# Nanobody variants against a DUF2442 domain-containing protein

The starting design was a 121-residue nanobody that lay against the strands of a DUF2442 domain-containing protein, using all three CDRs and part of its framework.

Target sequence: MKIIVDYNDSKSELKELKIHSAKYLADYAIRIKFNDGTEKVVDFKPFLSKSNHPSIKKYLDENKFSDFSLTDGNLNWNDYDLIFPIIDLYSGKIKE

Starting design: EVQLVESGGRLVRTGGSLRLSCAASGFTGSIHFMGWFRQAPGKEREVVAAILRSSGKGWHADFVKGRFTISRDNAKNTVYLQMNSLKPEDTAVYYCAAQGNGAGDDFGLYWGQGTQVTVSS

In silico complex, binder last:
Amino acid sequence: MKIIVDYNDSKSELKELKIHSAKYLADYAIRIKFNDGTEKVVDFKPFLSKSNHPSIKKYLDENKFSDFSLTDGNLNWNDYDLIFPIIDLYSGKIKE
Amino acid sequence: EVQLVESGGRLVRTGGSLRLSCAASGFTGSIHFMGWFRQAPGKEREVVAAILRSSGKGWHADFVKGRFTISRDNAKNTVYLQMNSLKPEDTAVYYCAAQGNGAGDDFGLYWGQGTQVTVSS
């Protein structure tokens, strides 16, 4: 008899994904190290440049965009004015 | 398999010039990021210059003050770093880094083995 384990339960073995550290590189790209040891460069320029919302387009000011903090394992701009789902940062799916 | 091969590092005199190159192979999709980092003894690895596919233009760290120029040959998947007016402070191992676009490729940063640049006074 074969016991079928719901593979969704195996997510508890994968640690909750969090950002360990992040450093602004340039040109709206951020180098992110996740708590699973992986390192990625996330390019935010397409998202920022294509937005029609003034509340997002203000981050085309590179001084404002580079002034982020790491809060609760995620990137945080101006007290949650701009945030992204961790999984979108991890997969590189920052589009609009 | 992804491979990044740096070349061009050597000993040069203060004020001299050097061109580094990094050839990337093994990516199945487009390369979104290519850049140069450096690490001096006892220091953290720091970005020197980068090219993102979205911009097409190079970005350069302030400490190279227009002395370094990054460029990319998309046909060869090769990135270059032209280093002019070299100073002893530029002595480091220079690493190439590259990352795919995440569509059909692993979305991860790949590193070369590094090439030593030494600037003598």

Numbering runs sequentially along each chain and follows no antibody scheme. Binder Phe33, Val47 and Trp59 gathered around target Leu25, while binder Phe33, Gln99 and Leu109 covered target Val41. On either side, binder Leu52 met target Asp27 and Ala29, and binder Phe107 met target Lys40 and Ser91. All structures and binding outcomes here were computed, with none measured experimentally. Each mutant was made from the incumbent, the best design at that point.

## The strand face and CDR2

Phe33Glu/Ser55Tyr was predicted to be severely damaging. Phe33 had bridged target Leu25 and Val41, whereas Ser55 only grazed target Asp27. The mutant could not be placed reliably. Burying a carboxylate against hydrophobic side chains is a plausible cause, although the tyrosine may have contributed.

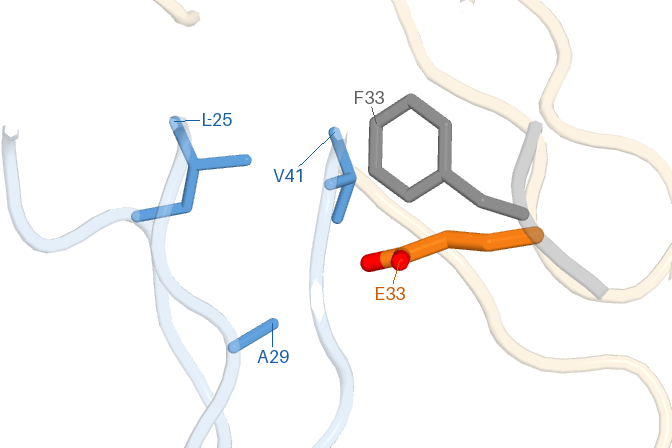
Phe33Glu, overlaid on the earlier pose, near target Leu25 and Val41, with the old side chain gray, the new one orange and target residues blue. The close-ups each come from a single predicted structure, whose polar contacts are dashed; a bond that most other predictions lack is treated as absent in the text.

Trp59Leu/Leu109Thr was predicted to be deleterious. Trp59 had rested on target Leu25 and Ala26, and Leu109 on target Glu39 and Val41, with a backbone hydrogen bond to the former. No dependable pose emerged, perhaps because both replacements offered less nonpolar surface.

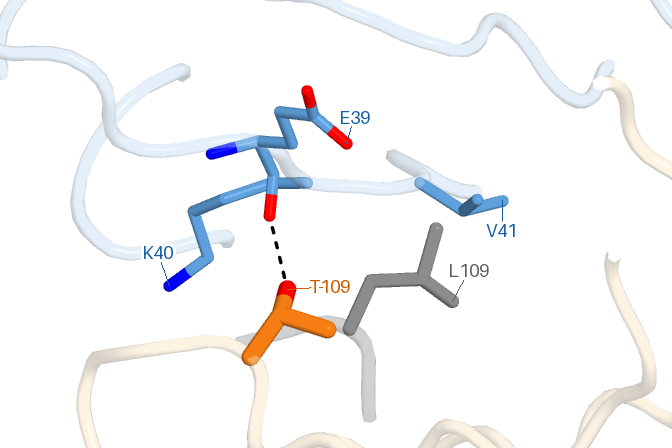
Leu109Thr beside target Glu39, Lys40 and Val41.

The prediction for Lys57Arg was neutral, and the incumbent stayed. Where lysine had no stable partner, arginine formed a salt bridge with target Asp27, but binder Phe33 lost contact with target Leu25. An added ion pair thus need not improve a design.

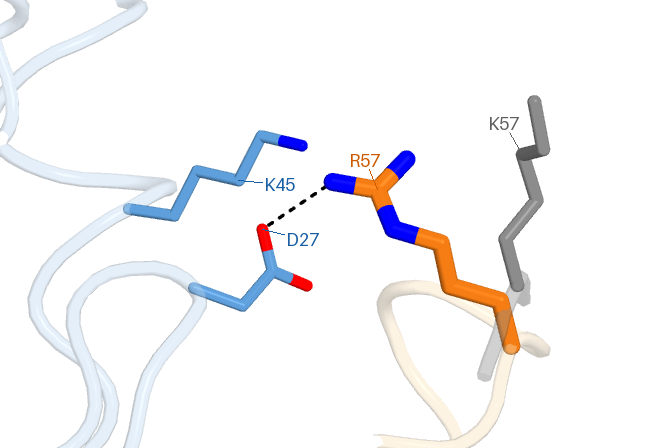
Lys57Arg with target Asp27 and Lys45.

Leu52Asp was predicted to be damaging. Leucine had lain against target Asp27 and Ala29, and the mutant's placement was uncertain. Aspartate probably removed a nonpolar contact while bringing like charges together.

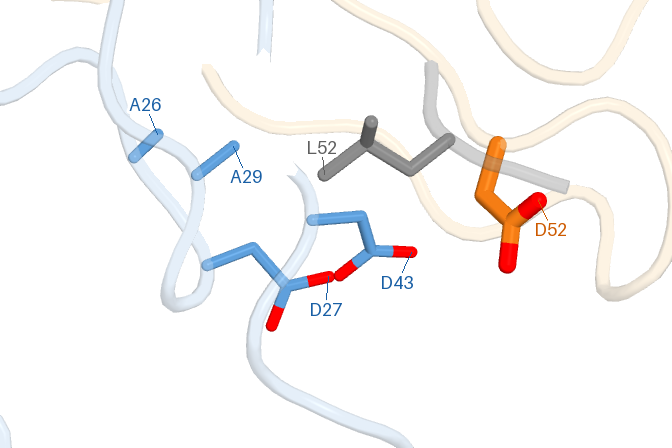
Leu52Asp, overlaid on the earlier pose, near target Asp27, Ala29 and Asp43.

## CDR3, the strand edge and the target's C-terminal region

Gly108Lys was predicted to be strongly beneficial and gave a new incumbent. Lysine, like glycine, only brushed target Glu39 and Lys40, and binder Trp59 lost contact with target Leu25. The contacts did not explain the gain; longer-range attraction to target Glu39 or a less flexible loop might.

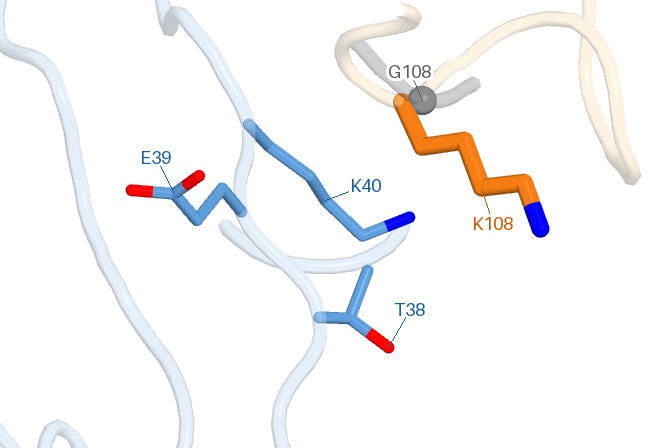
Gly108Lys near target Thr38, Glu39 and Lys40.

For Phe33Leu/Phe107Leu, the predicted effect was highly deleterious. In the incumbent, Phe33 covered target Leu25 and Val41, while Phe107 lay against target Lys40, Tyr90, Ser91 and Gly92. With two leucines, no convincing pose was found. Hydrophobicity alone appeared insufficient at one or both sites, where a broad ring may fit better.

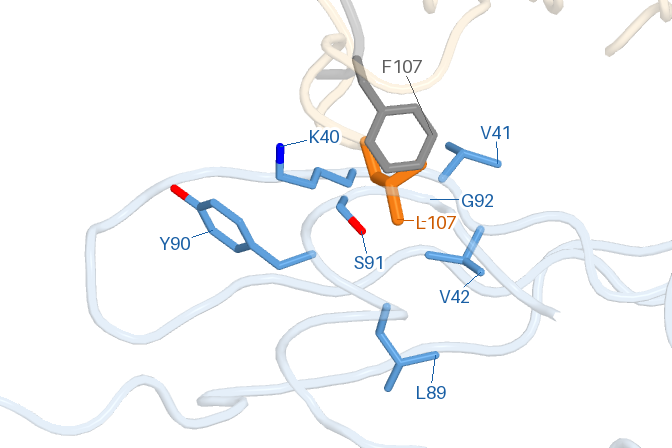
Phe107Leu, overlaid on the earlier pose, among target Lys40, Tyr90, Ser91 and Gly92.

Asn101Ser/Lys108Gly was predicted to be very damaging. Neither residue at binder position 101 engaged the target steadily, and position 108 remained at the fringe of target Glu39 and Lys40. Given the earlier effect of Gly108Lys alone, losing the lysine was the likelier cause.

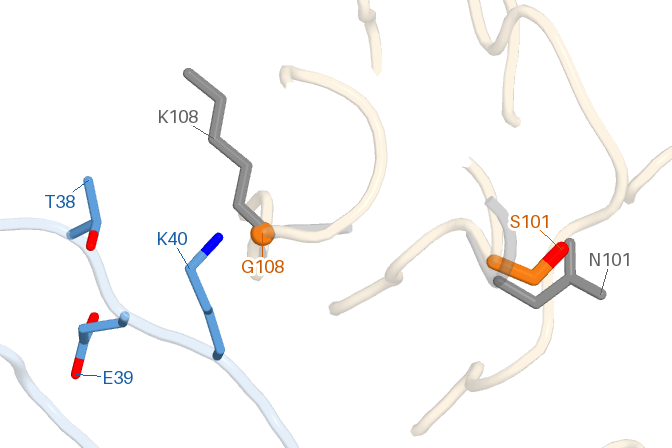
Asn101Ser/Lys108Gly with target Thr38, Glu39 and Lys40.

A strongly deleterious effect was predicted for Ser54Asp/Phe107Glu. Ser54 had hydrogen-bonded to target Asp43 and touched target Pro46; aspartate kept neither contact, possibly through charge repulsion. Glu107 merely skimmed target Lys40, Ser91 and Gly92, without the backbone hydrogen bond that Phe107 had made to that lysine. Either loss could have mattered.

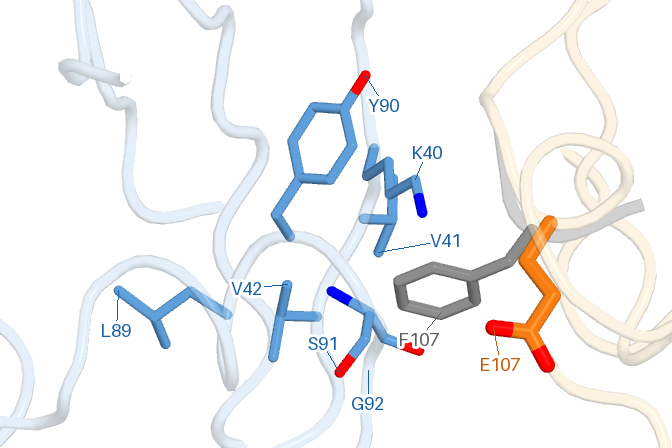
Phe107Glu among target Lys40, Tyr90, Ser91 and Gly92.

Ala103Gly was predicted to be neutral and was not retained. Neither residue made lasting contact with the target, consistent with a dispensable methyl group in this version of the loop.

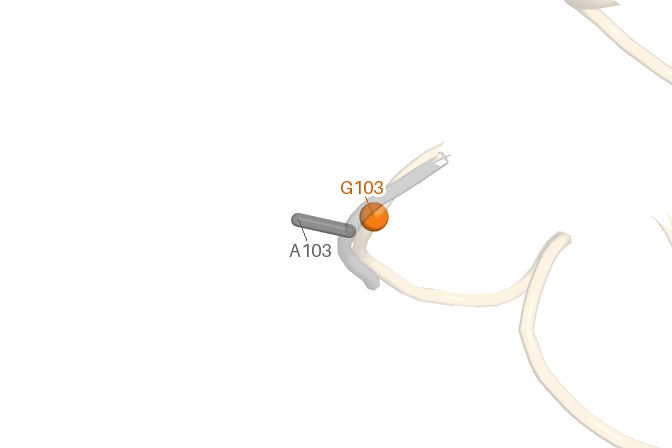
Ala103Gly, with no target residue near enough to be drawn.

Gly102Pro/Phe107Tyr, predicted to be advantageous, became the incumbent. Proline gave the previously unengaged position 102 a contact with target Gly92. Tyr107 kept the phenylalanine's contacts except that with target Tyr90, and binder Leu52 reached target Asp43. Proline may have steadied CDR3, but its effect was not isolated.

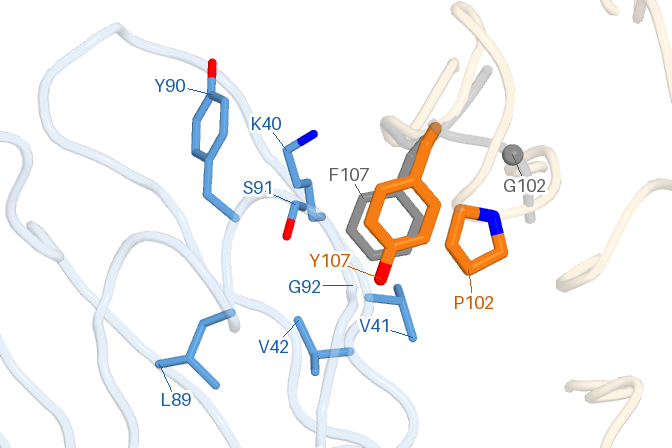
Gly102Pro/Phe107Tyr near target Lys40, Tyr90, Ser91 and Gly92.

Ala103Gly/Tyr107Phe was predicted to be beneficial, and both changes were carried forward. Unlike alanine, Gly103 formed a backbone-to-backbone hydrogen bond with target Ser91. Phe107 recovered target Tyr90, and binder His32 gained packing and a hydrogen bond with target Asp43. Glycine, neutral earlier, may have allowed a useful turn beside Pro102, though the restored phenylalanine could also account for the gain.

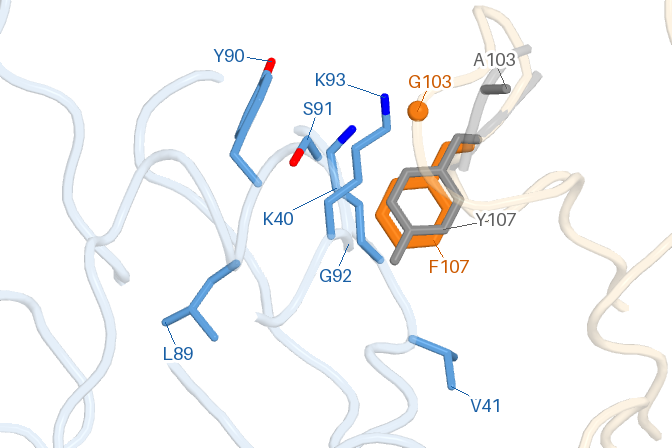
Ala103Gly/Tyr107Phe near target Lys40, Tyr90, Ser91 and Lys93.

## The acidic rim and the hydrophobic centre

Ser55Tyr/Leu109Phe was predicted to be severely deleterious. Ser55 had by now acquired a hydrogen bond to target Asp27, whereas tyrosine found no stable partner. Phe109 preserved the leucine's interactions with target Glu39 and Val41 and added target Lys40. The lost bond or poorly accommodated bulk at either site may have outweighed that addition.

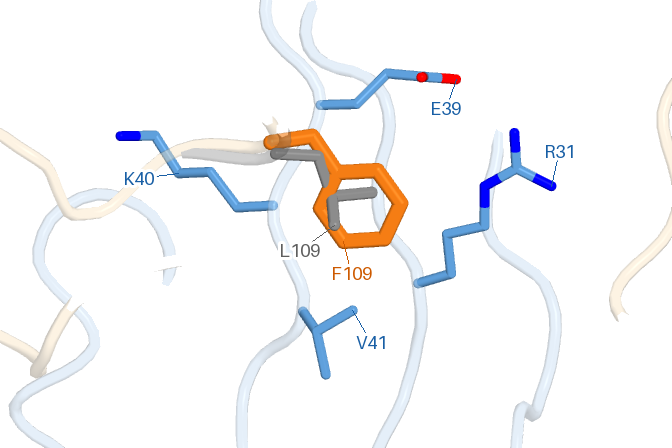
Leu109Phe beside target Arg31, Glu39, Lys40 and Val41.

Ser54Asp/Phe107Tyr was damaging in the prediction. Aspartate again gave up the serine's contacts with target Asp43 and Pro46, and binder Ser55 lost its bond to target Asp27. Tyr107 kept the existing contacts and added a hydrogen bond to the backbone of target Val41. This pointed toward repulsion at binder position 54, without excluding a cost from tyrosine.

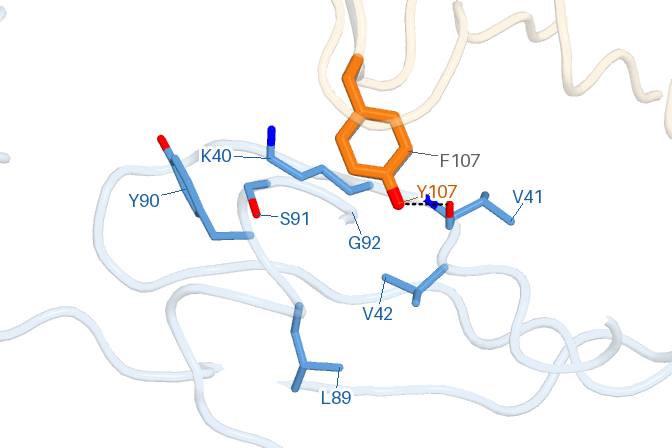
Phe107Tyr among target Lys40, Val41, Tyr90 and Ser91.

Ser55Leu was predicted to be tolerated but did not displace the incumbent. Leucine made no steady contact, and the hydrogen bonds from binder positions 55 and 54 to target Asp27 and Asp43 disappeared. Binder Arg53 instead formed salt bridges with both aspartates, which may have compensated despite its approach to the like-charged target Lys45.

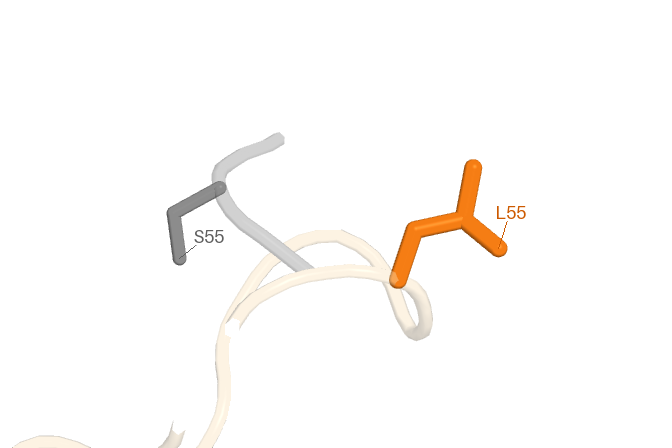
Ser55Leu, with the old binder overlaid on the new pose and no target residue near enough to be drawn.

Leu52Met/Lys108Gly was predicted to be deleterious. Methionine touched target Asp43 where leucine had touched target Ala29. Binder Ser54 and Ser55 lost their hydrogen bonds, and binder Gln99 its contact with target Lys40. Position 108 still only grazed the target, yet earlier mutants suggested that removing its lysine could itself explain the decline.

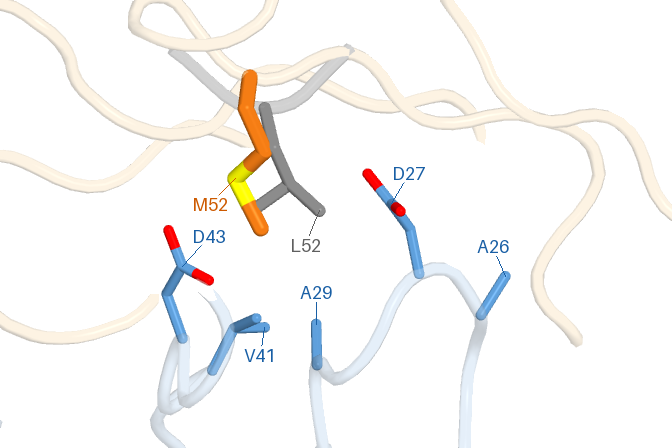
Leu52Met near target Asp27, Ala29 and Asp43.

Phe33Tyr/Gly103Tyr was predicted to be highly damaging. Tyr33 still covered target Leu25 and Val41, while Tyr103 exchanged the backbone bond with target Ser91 for contact with target Lys93. Binder Lys108 settled against target Lys40, but binder His32 and Phe107 parted from target Asp43 and Tyr90, respectively. A distorted CDR3 turn or a hydroxyl on the hydrophobic patch could have been responsible.

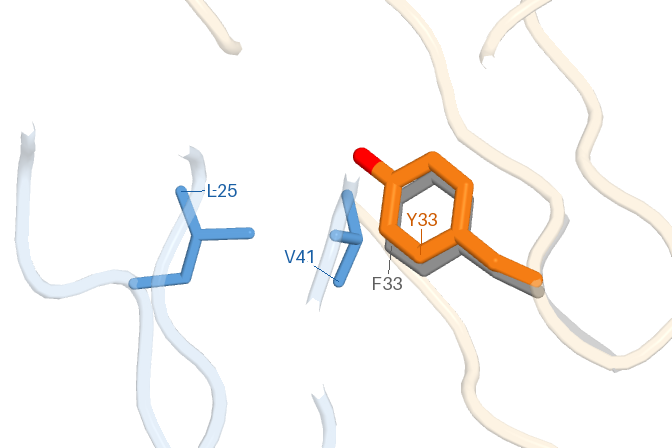
Phe33Tyr against target Leu25 and Val41.

## The interface as a whole

The best design carried Gly102Pro/Ala103Gly/Gly108Lys, all in CDR3, a combination predicted to be strongly advantageous over the start.

Final design: EVQLVESGGRLVRTGGSLRLSCAASGFTGSIHFMGWFRQAPGKEREVVAAILRSSGKGWHADFVKGRFTISRDNAKNTVYLQMNSLKPEDTAVYYCAAQGNPGGDDFKLYWGQGTQVTVSS

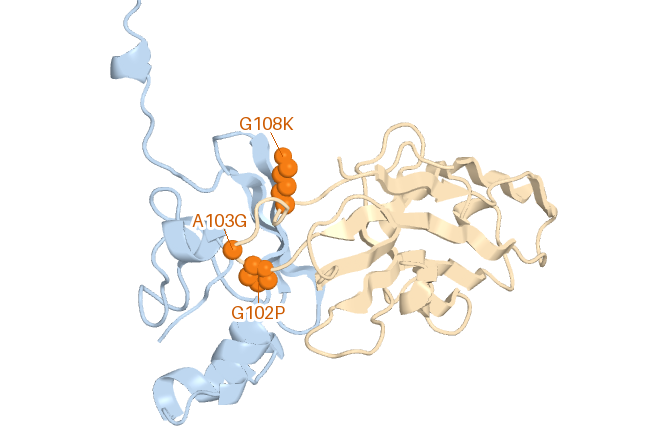
The final complex, with the target pale blue, the binder pale orange and side chains that differ from the start as orange spheres.

The predictions favored nonpolar cover for target Leu25, Ala26, Ala29 and Val41, supplied by binder Phe33, Leu52, Trp59 and Leu109. They also favored an aromatic ring at binder position 107, against target Lys40 and Tyr90 to Gly92. Elsewhere in CDR3, Lys108 had the clearest individual support despite its slight contact, while Pro102 and Gly103, beside target Gly92 and Ser91, were favored only in combined changes. Small hydrogen-bond donors at binder positions 54 and 55 suited target Asp43 and Asp27, although leucine was tolerated at 55.

On the binder, the predictions argued against aspartate at 52 and glycine at 108. With the caution due to paired changes, they also disfavored acidic residues at 33, 54 and 107, leucine in place of the interface aromatics, tyrosine at 33, 55 and 103, and threonine or phenylalanine at 109.